User: The target is a DUF5678 domain-containing protein from unclassified Candidatus Altiarchaeales.

Target sequence: MENKINAKSEWLGKHFKEIKEKYAGKYIAILNNKVISSGSTASDVLKELNDDELKKVEIIRIPSTNSVFY

Starting antibody Fv: VH: QVQLVQSGAEVKKPGSSVKVSCKASGGSFRNYVISWVRQAPGQGLEWMGGIIAGVGTANYAQKFQGRVTITADESTSTAYMELSSLRSEDTAVYYCARDGRFRSSETGRIYLLMDIWGQGTTVTVSS VL: QSALTQPASVSASPGQSITISCTGTSSDVGRLNYVSWYQQHPGKAPKLLIFDVSKRPSGVSHRFSGSKSGNTASLTISGLQAEDEADYYCASELEGLAVVFGTGTKVTVL

Backbone model:
């Protein structure tokens, strides 16, 4: 598991298998332990968020399916 | 109100590198696009690349791929642009800009457009 | 990515109207769907003037209007004033944060 991902969300670490299966290779926006937006580019994700969400979300890129996490 | 303040003017020799900083104050930084745009004397605007600080991955114009590196530091709200292997043609004013979010009242669609600009950094490349 | 084509200069007297064109190539038709316009006074950073072809951000004068027809976007300045003397750039968003600027138009108020 990438250090950046672990440092930013314990929830993501616990649910990473599910997240990887659904969102591999995509960007996701996380708010309140929930994926609220996803897309192929970070710009696509940003365009779907309102201003309140934008201030609060964590946006990360999910590694492709061949990535290994311990 | 968000302000972008850039580092001071630079005089460089061909073959060297320059690193320009762009510090945001008075507003949010992490989930906004910071773009770099240059303008040679008497010439038009040229987009070089951009980054979202919270994501950390930069995008570059193909013309600059391999010579430009764009980074951001969330803890200091500062973006950086480094241009290597400088040539006389790289003499220009270099701007950073943060995107604003503009909503169409008709469709609700959001546009990310360069709204807030730094003051510009003059880089002169001469032998 | 080639720049969008604009006339190099346009001039008119105070009170008149001018129009600045911004043209893509025939392969660039989609690039003009979300055209924006920037104003730049000498020695200053650009300022956003129009987005989404025709929309004005808050605080931009009604004298500025935008339109699009086919592969050409247009910026119109009505009631030309001395402070409108500046350079004007169209811009189009590409994928992956990329932006293409037009070649720029110098507006001179006679």
């Amino acid at each position: 598991m990438e250090n950046k991902i672990n440092a930013k969300s314990e929830w993501l670490g616990k649910h990473f298998k599910e997240i990887k299966e659904k969102y591999a290779g995509k960007y996701i926006a996380i708010l309140n332990n929930k994926v609220i937006s996803s897309g192929s580019t970070a710009s696509d994700v940003l365009k779907e968020l309102n201003d309140d969400e934008l201030k609060k979300v964590e946006i990360i890129r999910i590694p492709s399916t061949n990535s290994v996490f311990y | 109100q968000v302000q972008l303040v850039q580092s001071g003017a630079e005089v460089k020799k061909p073959g060297s590198s320059v690193k320009v900083s762009c510090k945001a104050s008075g507003g949010s930084f992490r989930n906004y696009v910071i773009s770099w745009v240059r303008q040679a004397p008497g010439q038009g605007l040229e987009w070089m690349g951009g980054i979202i600080a919270g994501v950390g991955t930069a995008n570059y114009a193909q013309k600059f791929q391999g010579r430009v590196t764009i980074t951001a530091d969330e803890s200091t709200s500062t973006a950086y642009m480094e241009l290597s292997s400088l040539r006389s043609e790289d003499t220009a004013v270099y701007y950073c800009a943060r995107d604003g979010r503009f909503r169409s009242s008709e469709t609700g669609r959001i546009y990310l457009l360069m709204d807030i600009w730094g003051q510009g950094t003059t880089v002169t490349v001469s032998s | 990515q080639s720049a969008l084509t604009q006339p190099a200069s346009v001039s008119a007297s105070p009170g008149q109207s001018i129009t600045i064109s911004c043209t893509g190539t025939s392969s660039d038709v989609g690039r003009l769907n979300y055209v924006s316009w920037y104003q730049q006074h000498p020695g200053k950073a650009p300022k956003l003037l129009i987005f989404d072809v025709s929309k004005r951000p808050s605080g931009v004068s009604h004298r500025f209007s935008g339109s699009k027809s086919g592969n050409t976007a247009s910026l119109t300045i009505s009631g030309l004033q001395a402070e409108d003397e500046a350079d004007y750039y169209c811009a189009s968003e590409l994928e992956g944060l990329a932006v293409v600027f037009g070649t720029g138009t110098k507006v001179t108020v006679l």

Reply: Every structure and every change in binding discussed here comes from a computational prediction, with nothing measured in the lab.

User: Numbering sequentially along each chain, what does HC T57→I do?

Reply: It comes out behind in the prediction. HC T57, in CDR-H2, only grazes target Y27, and with isoleucine the model cannot place the antibody reliably. Losing a polar side chain may matter, but so slight a contact explains little. The starting design remains the template.

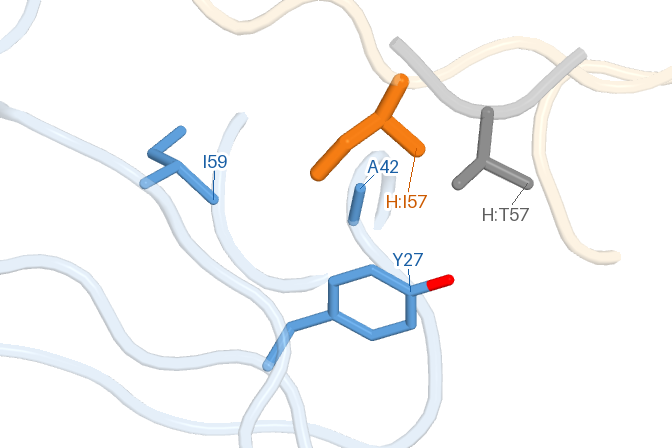
HC T57→I near target Y27, A42 and I59, with the old side chain gray, the new one orange and target residues blue. In every panel, a dashed line is a polar contact in that particular model; the description keeps to bonds found in a majority of the models.

User: What about HC Y32→L/G54→D?

Reply: By the model, this design is less likely to bind. HC Y32 in CDR-H1 rests against target L54, while HC G54 in CDR-H2 brushes target I59. The variant has no dependable pose. Losing the aromatic ring or putting a charge near a hydrophobic residue could each be responsible. Neither swap is kept.

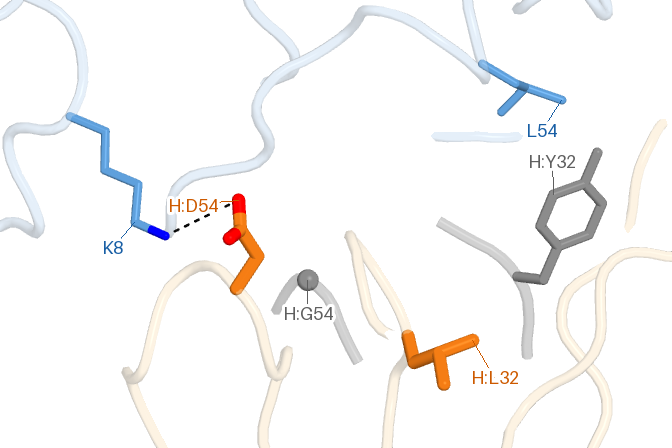
HC Y32→L/G54→D, with target K8 and L54.

User: And HC R30→S?

Reply: It falls behind the template in the prediction. HC R30, in CDR-H1, hydrogen bonds to the backbone of target V57 and forms a salt bridge with target E58. Serine is uncharged and probably too short to reach, and the model finds no convincing placement. Arginine stays.

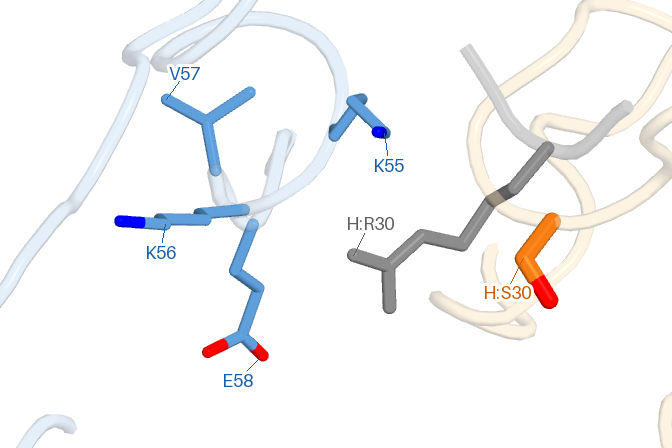
HC R30→S beside target K55, K56, V57 and E58.

User: How does HC T57→D with LC L97→Y fare?

Reply: The pair is more likely to bind, by the model. Where threonine only skimmed target Y27, HC D57 hydrogen bonds to it, and a carboxylate is a good partner for a tyrosine hydroxyl. LC Y97, in CDR-L3, lies against target S43 as leucine did. The new bond is a plausible cause, though the two swaps cannot be credited separately. Both enter the template.

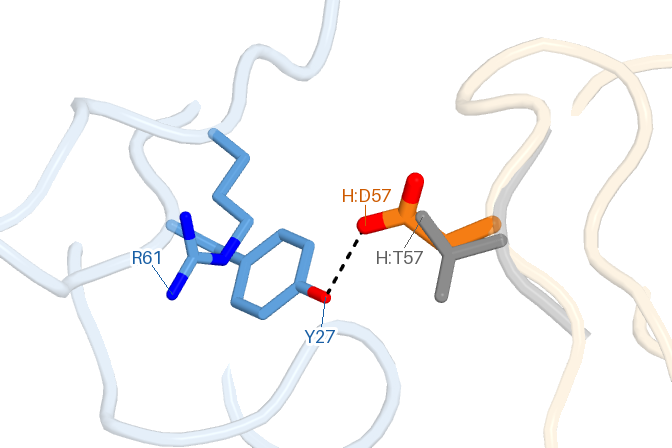
HC T57→D, with target Y27 and R61.

User: What happens with HC N31→K/D57→T?

Reply: This design comes out far behind in the prediction. HC N31, in CDR-H1, hydrogen bonds to the backbone of target L54 and V57 and nestles against target L54 and I59. Lysine replaces its compact amide with a long charged chain, while the other swap removes the aspartate that bonds to target Y27. No reliable pose remains, and both swaps are dropped.

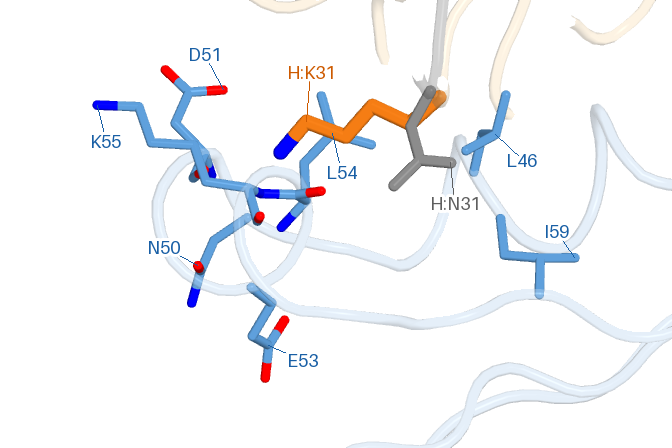
HC N31→K laid onto the earlier design's pose, with target residues including L46, L54, K55 and I59.

User: What about HC N31→V alone?

Reply: The model makes it much less likely to bind. Valine is close to asparagine in size, but its side chain cannot hydrogen bond to the backbone of target L54 and V57, and the pose becomes uncertain. Hydrophobic contact alone does not seem to be enough here, so the template keeps asparagine.

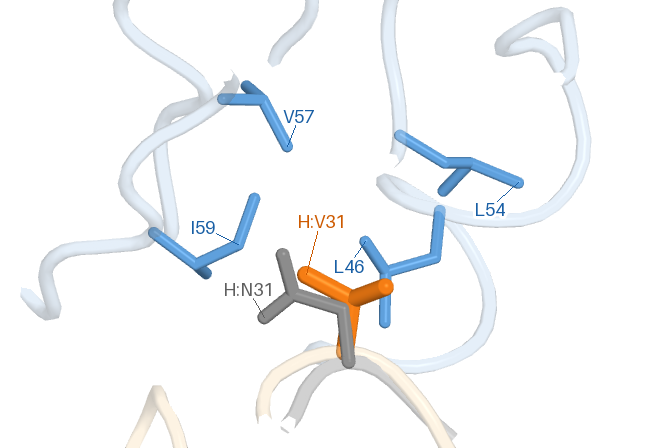
HC N31→V among target L46, L54, V57 and I59.

User: What does HC I110→Y do?

Reply: It comes out ahead in the prediction. In CDR-H3, isoleucine makes only glancing contact with target K47 and L49. Tyrosine lies against target K47, L49 and N50, and its backbone hydrogen bonds to that of K47. Next door, HC R109 gains packing and a salt bridge with target E48. The broad ring probably helps seat the loop where the target's helix ends. HC Y110 joins the template.

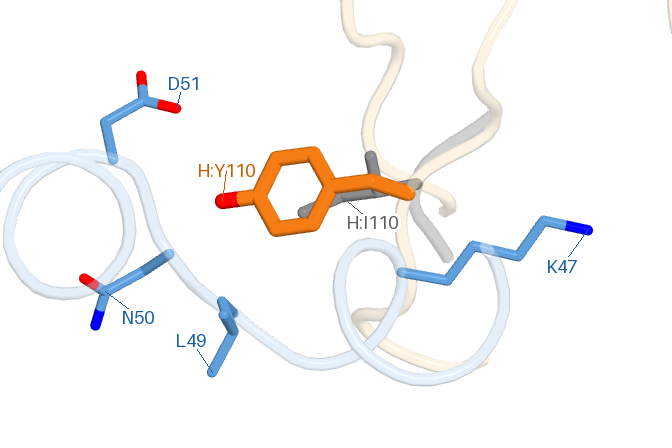
HC I110→Y, with target K47, L49, N50 and D51.

User: And HC Y110→T?

Reply: Binding becomes less likely, by the model. Threonine still touches target K47, but loses the backbone bond and the contacts with target L49 and N50. HC R109 also gives up target E48 and ends up near the like charge of target K47. The residue at HC 110 thus appears to influence how its neighbor sits. Tyrosine stays.

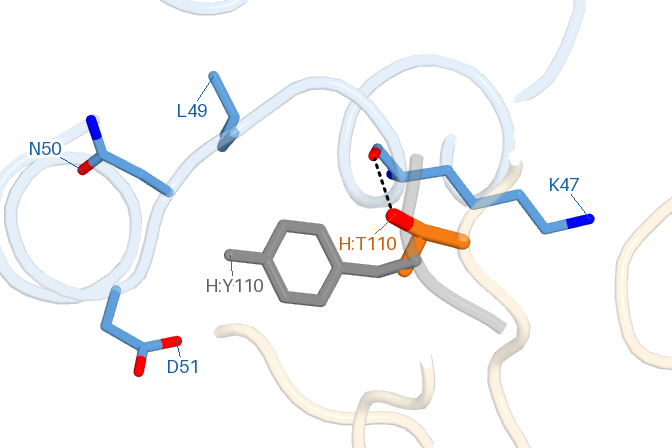
HC Y110→T against target K47, L49, N50 and D51.

User: How about HC R30→V/Y110→S?

Reply: The prediction puts it far behind. HC V30 makes no lasting contact where arginine bonded to the backbone of target V57. HC S110 keeps both contacts with target K47 and hydrogen bonds to the backbone of target L49, but no longer packs against L49 or N50. Elsewhere, HC D57 loses its bond to target Y27, and HC R101 loses its bond to the backbone of target L46 and its salt bridge with target D51. The disruption is widespread and cannot be pinned on one swap. Neither is carried forward.

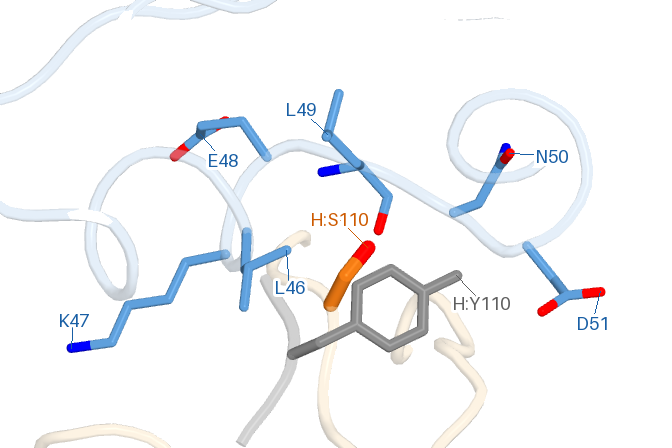
HC Y110→S along the target stretch from L46 to D51.

User: What comes of LC G96→D?

Reply: This design is more likely to bind, by the model. The CDR-L3 glycine offers only a backbone hydrogen bond to target S43. Aspartate bonds to both the side chain and the backbone of S43 and also rests against target T41. This is the start of a target helix, where exposed backbone NH groups often welcome a carboxylate, which may explain the gain. The template now includes LC D96.

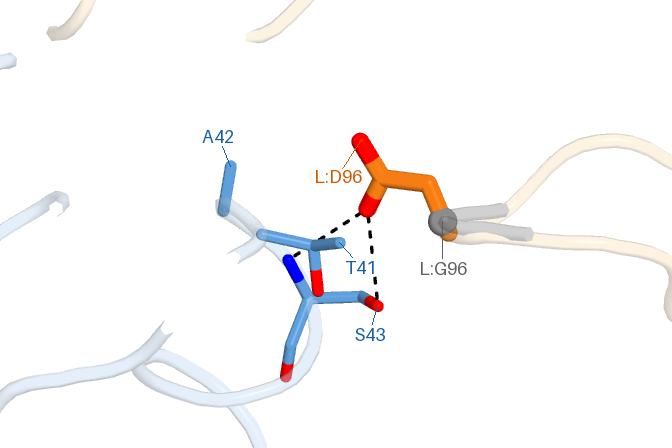
LC G96→D beside target T41, A42 and S43.

User: And HC D57→L/Y110→F?

Reply: Together they land far behind in the prediction. Leucine cannot make aspartate's hydrogen bond to target Y27. Phenylalanine keeps the ring that covers target K47, L49 and N50 but lacks the hydroxyl. The model settles on no trustworthy pose, so it stays unclear whether phenylalanine alone would serve. The template is unchanged.

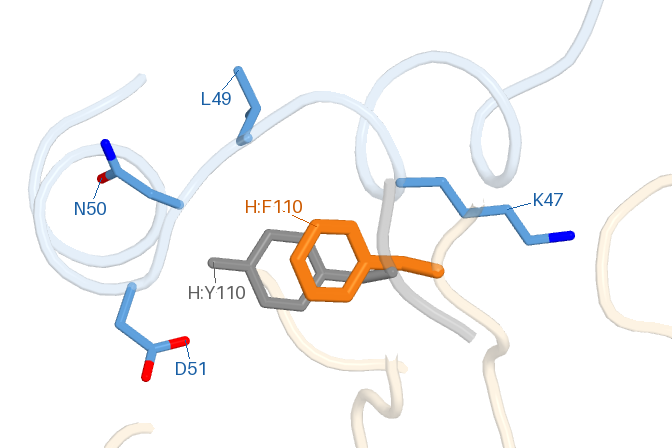
HC Y110→F, with target K47, L49, N50 and D51.

User: What does LC E93→W do?

Reply: It makes the antibody less likely to bind, by the model. LC E93, in CDR-L3, forms a salt bridge with target K47, whereas tryptophan finds no consistent contact. HC R109 also comes close to that lysine's positive charge. An acidic partner seems to suit target K47 better than a bulky ring, so glutamate is retained.

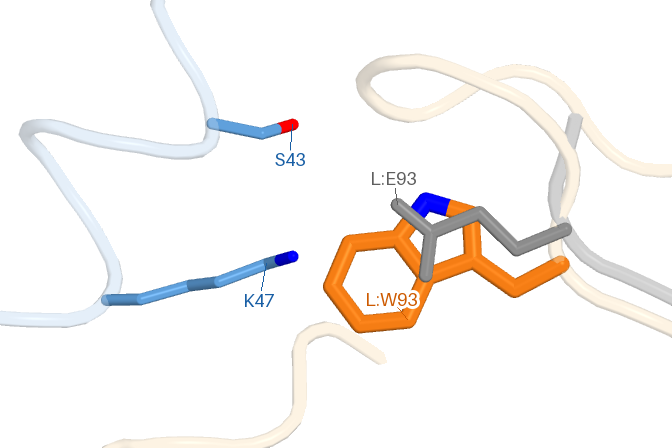
LC E93→W near target S43 and K47.

User: What about HC N31→Q?

Reply: It trails far behind in the prediction. Glutamine keeps the amide but extends it by one carbon, and the model can no longer place the antibody with confidence. Taken with valine, this suggests that bonding to the backbone of target L54 and V57 needs both the right group and the right reach. Asparagine stays.

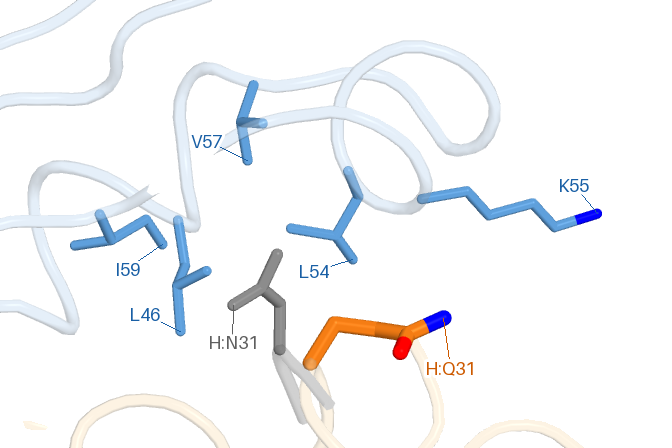
HC N31→Q among target L46, L54, K55, V57 and I59.

User: And HC R30→M?

Reply: By the model, binding is much less likely. In the current template, HC R30 hydrogen bonds to the backbone of target K55 and V57. Methionine is long and flexible too, but has no side-chain donor and holds no stable contact. With serine also falling short, the position appears to need length and hydrogen-bond donors together. The swap is discarded.

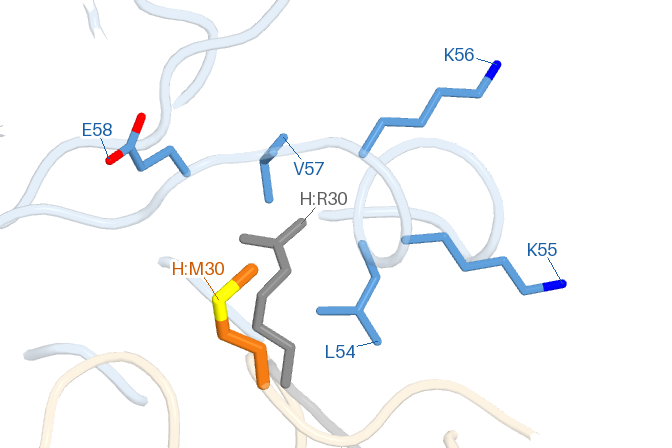
HC R30→M along the target stretch from L54 to E58.

User: How does HC Y32→A/G54→N turn out?

Reply: It comes out behind in the prediction. Alanine loses tyrosine's contact with target L54, and asparagine makes no regular contact where glycine brushed target I59. HC L112 also comes away from target S43, L46 and K47. There are gains: HC I52 meets target A42, HC D57 packs against target Y27, and HC R109 forms a salt bridge with target D44. These apparently do not make up for the lost packing, and neither swap is kept.

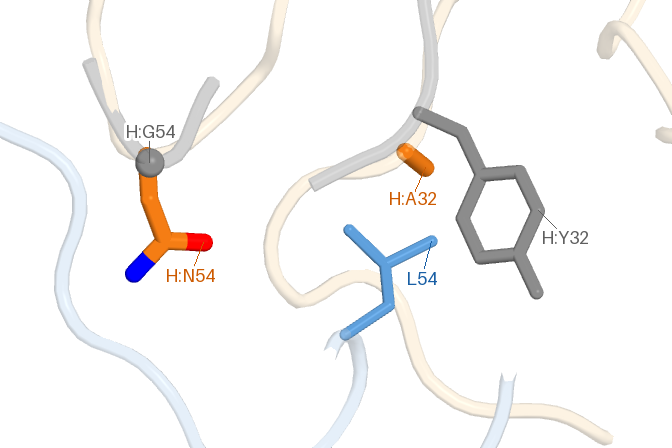
HC Y32→A/G54→N, with target L54.

User: What about HC V55→A/Y110→S?

Reply: The model rates this design much less likely to bind. HC V55, in CDR-H2, touches target Y27 and I59, while alanine reaches only Y27. HC S110 keeps just the packing on target K47. The pose shifts: HC R101 loses its links to target L49 and D51, and HC R109 leaves target K47. New contacts arise from HC I52 to target A42, HC R101 to target L46, and HC R103 to the backbone of target L49. Shrinking both side chains may let the antibody slide, though their shares cannot be separated. The template stands.

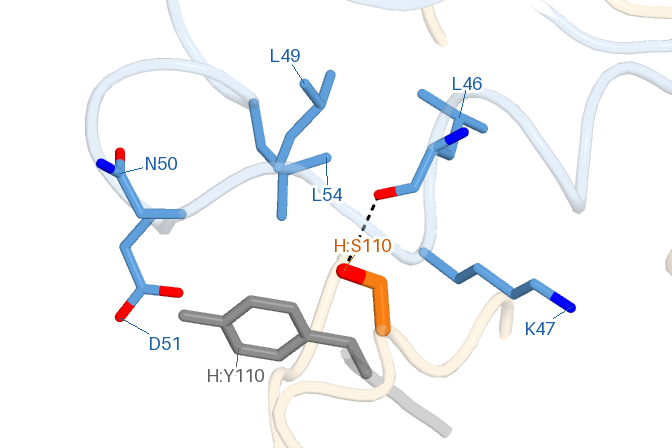
HC Y110→S, with target residues including K47, L49, N50 and D51.

User: And HC R109→D?

Reply: That swap drops far behind in the prediction. Arginine lies against target K47 and E48 and forms a salt bridge with E48, whereas aspartate keeps only the K47 contact. Despite that lysine, this face of the helix carries the acidic target residues D44 and E48, which probably disfavor another negative charge. Arginine remains.

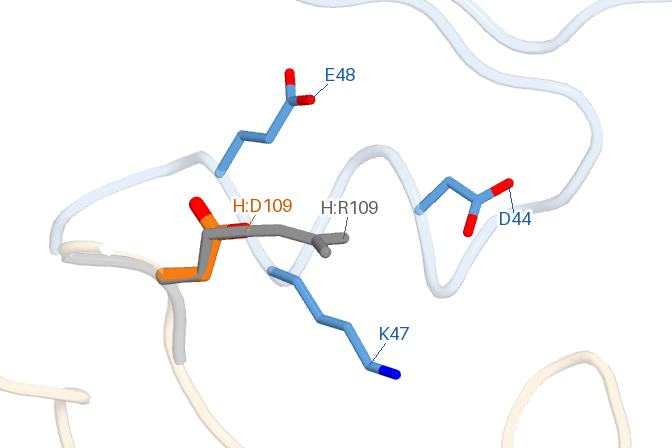
HC R109→D near target D44, K47 and E48.

User: What does HC D57→E do?

Reply: It comes out about level in the prediction. Glutamate hydrogen bonds to target Y27 just as aspartate does, suggesting that the carboxylate matters more here than its exact reach. The template keeps aspartate.

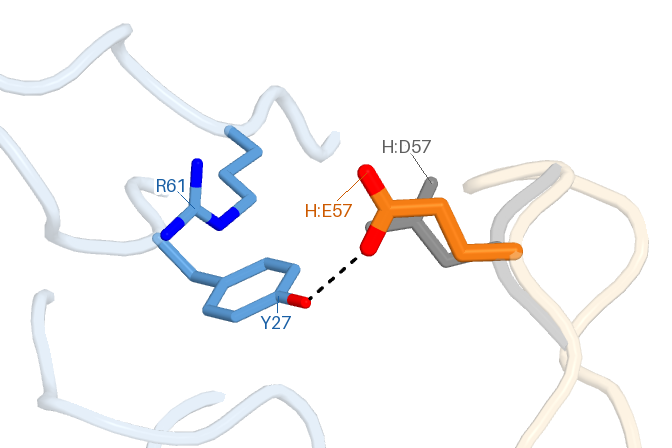
HC D57→E, with target Y27 and R61.

User: Which design is best overall, and what does this target want from a binder?

Reply: The best carries HC T57→D/I110→Y and LC G96→D/L97→Y. By the model, it is much more likely to bind than the starting design, although the predicted interface is only moderately confident.

Its sequence is: VH: QVQLVQSGAEVKKPGSSVKVSCKASGGSFRNYVISWVRQAPGQGLEWMGGIIAGVGDANYAQKFQGRVTITADESTSTAYMELSSLRSEDTAVYYCARDGRFRSSETGRYYLLMDIWGQGTTVTVSS VL: QSALTQPASVSASPGQSITISCTGTSSDVGRLNYVSWYQQHPGKAPKLLIFDVSKRPSGVSHRFSGSKSGNTASLTISGLQAEDEADYYCASELEDYAVVFGTGTKVTVL

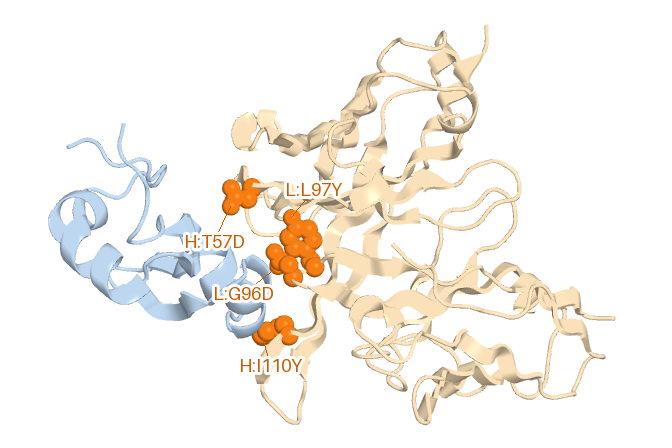
The whole final complex, with the target pale blue, the binder pale orange and side chains that differ from the start as orange spheres.

The predictions favor hydrogen-bond donors that reach the backbone of target L54, K55 and V57: a long arginine at HC 30 and a short asparagine at HC 31. Beside target Y27, they favor an acid of either length at HC 57.

Along the target's helix, they favor LC D96 at S43, LC E93 opposite K47, HC R109 opposite E48, and the broad ring of HC Y110 across K47, L49 and N50. HC R101 ties the backbone of target L46 and L49 and pairs with target D51, while HC Y32, I52, V55 and L112 and LC Y97 supply packing, though none of these six is tested alone.

The predictions argue against replacing the polar contacts with hydrophobic side chains, lengthening HC N31, shrinking HC Y110, or reversing the charge that faces target E48.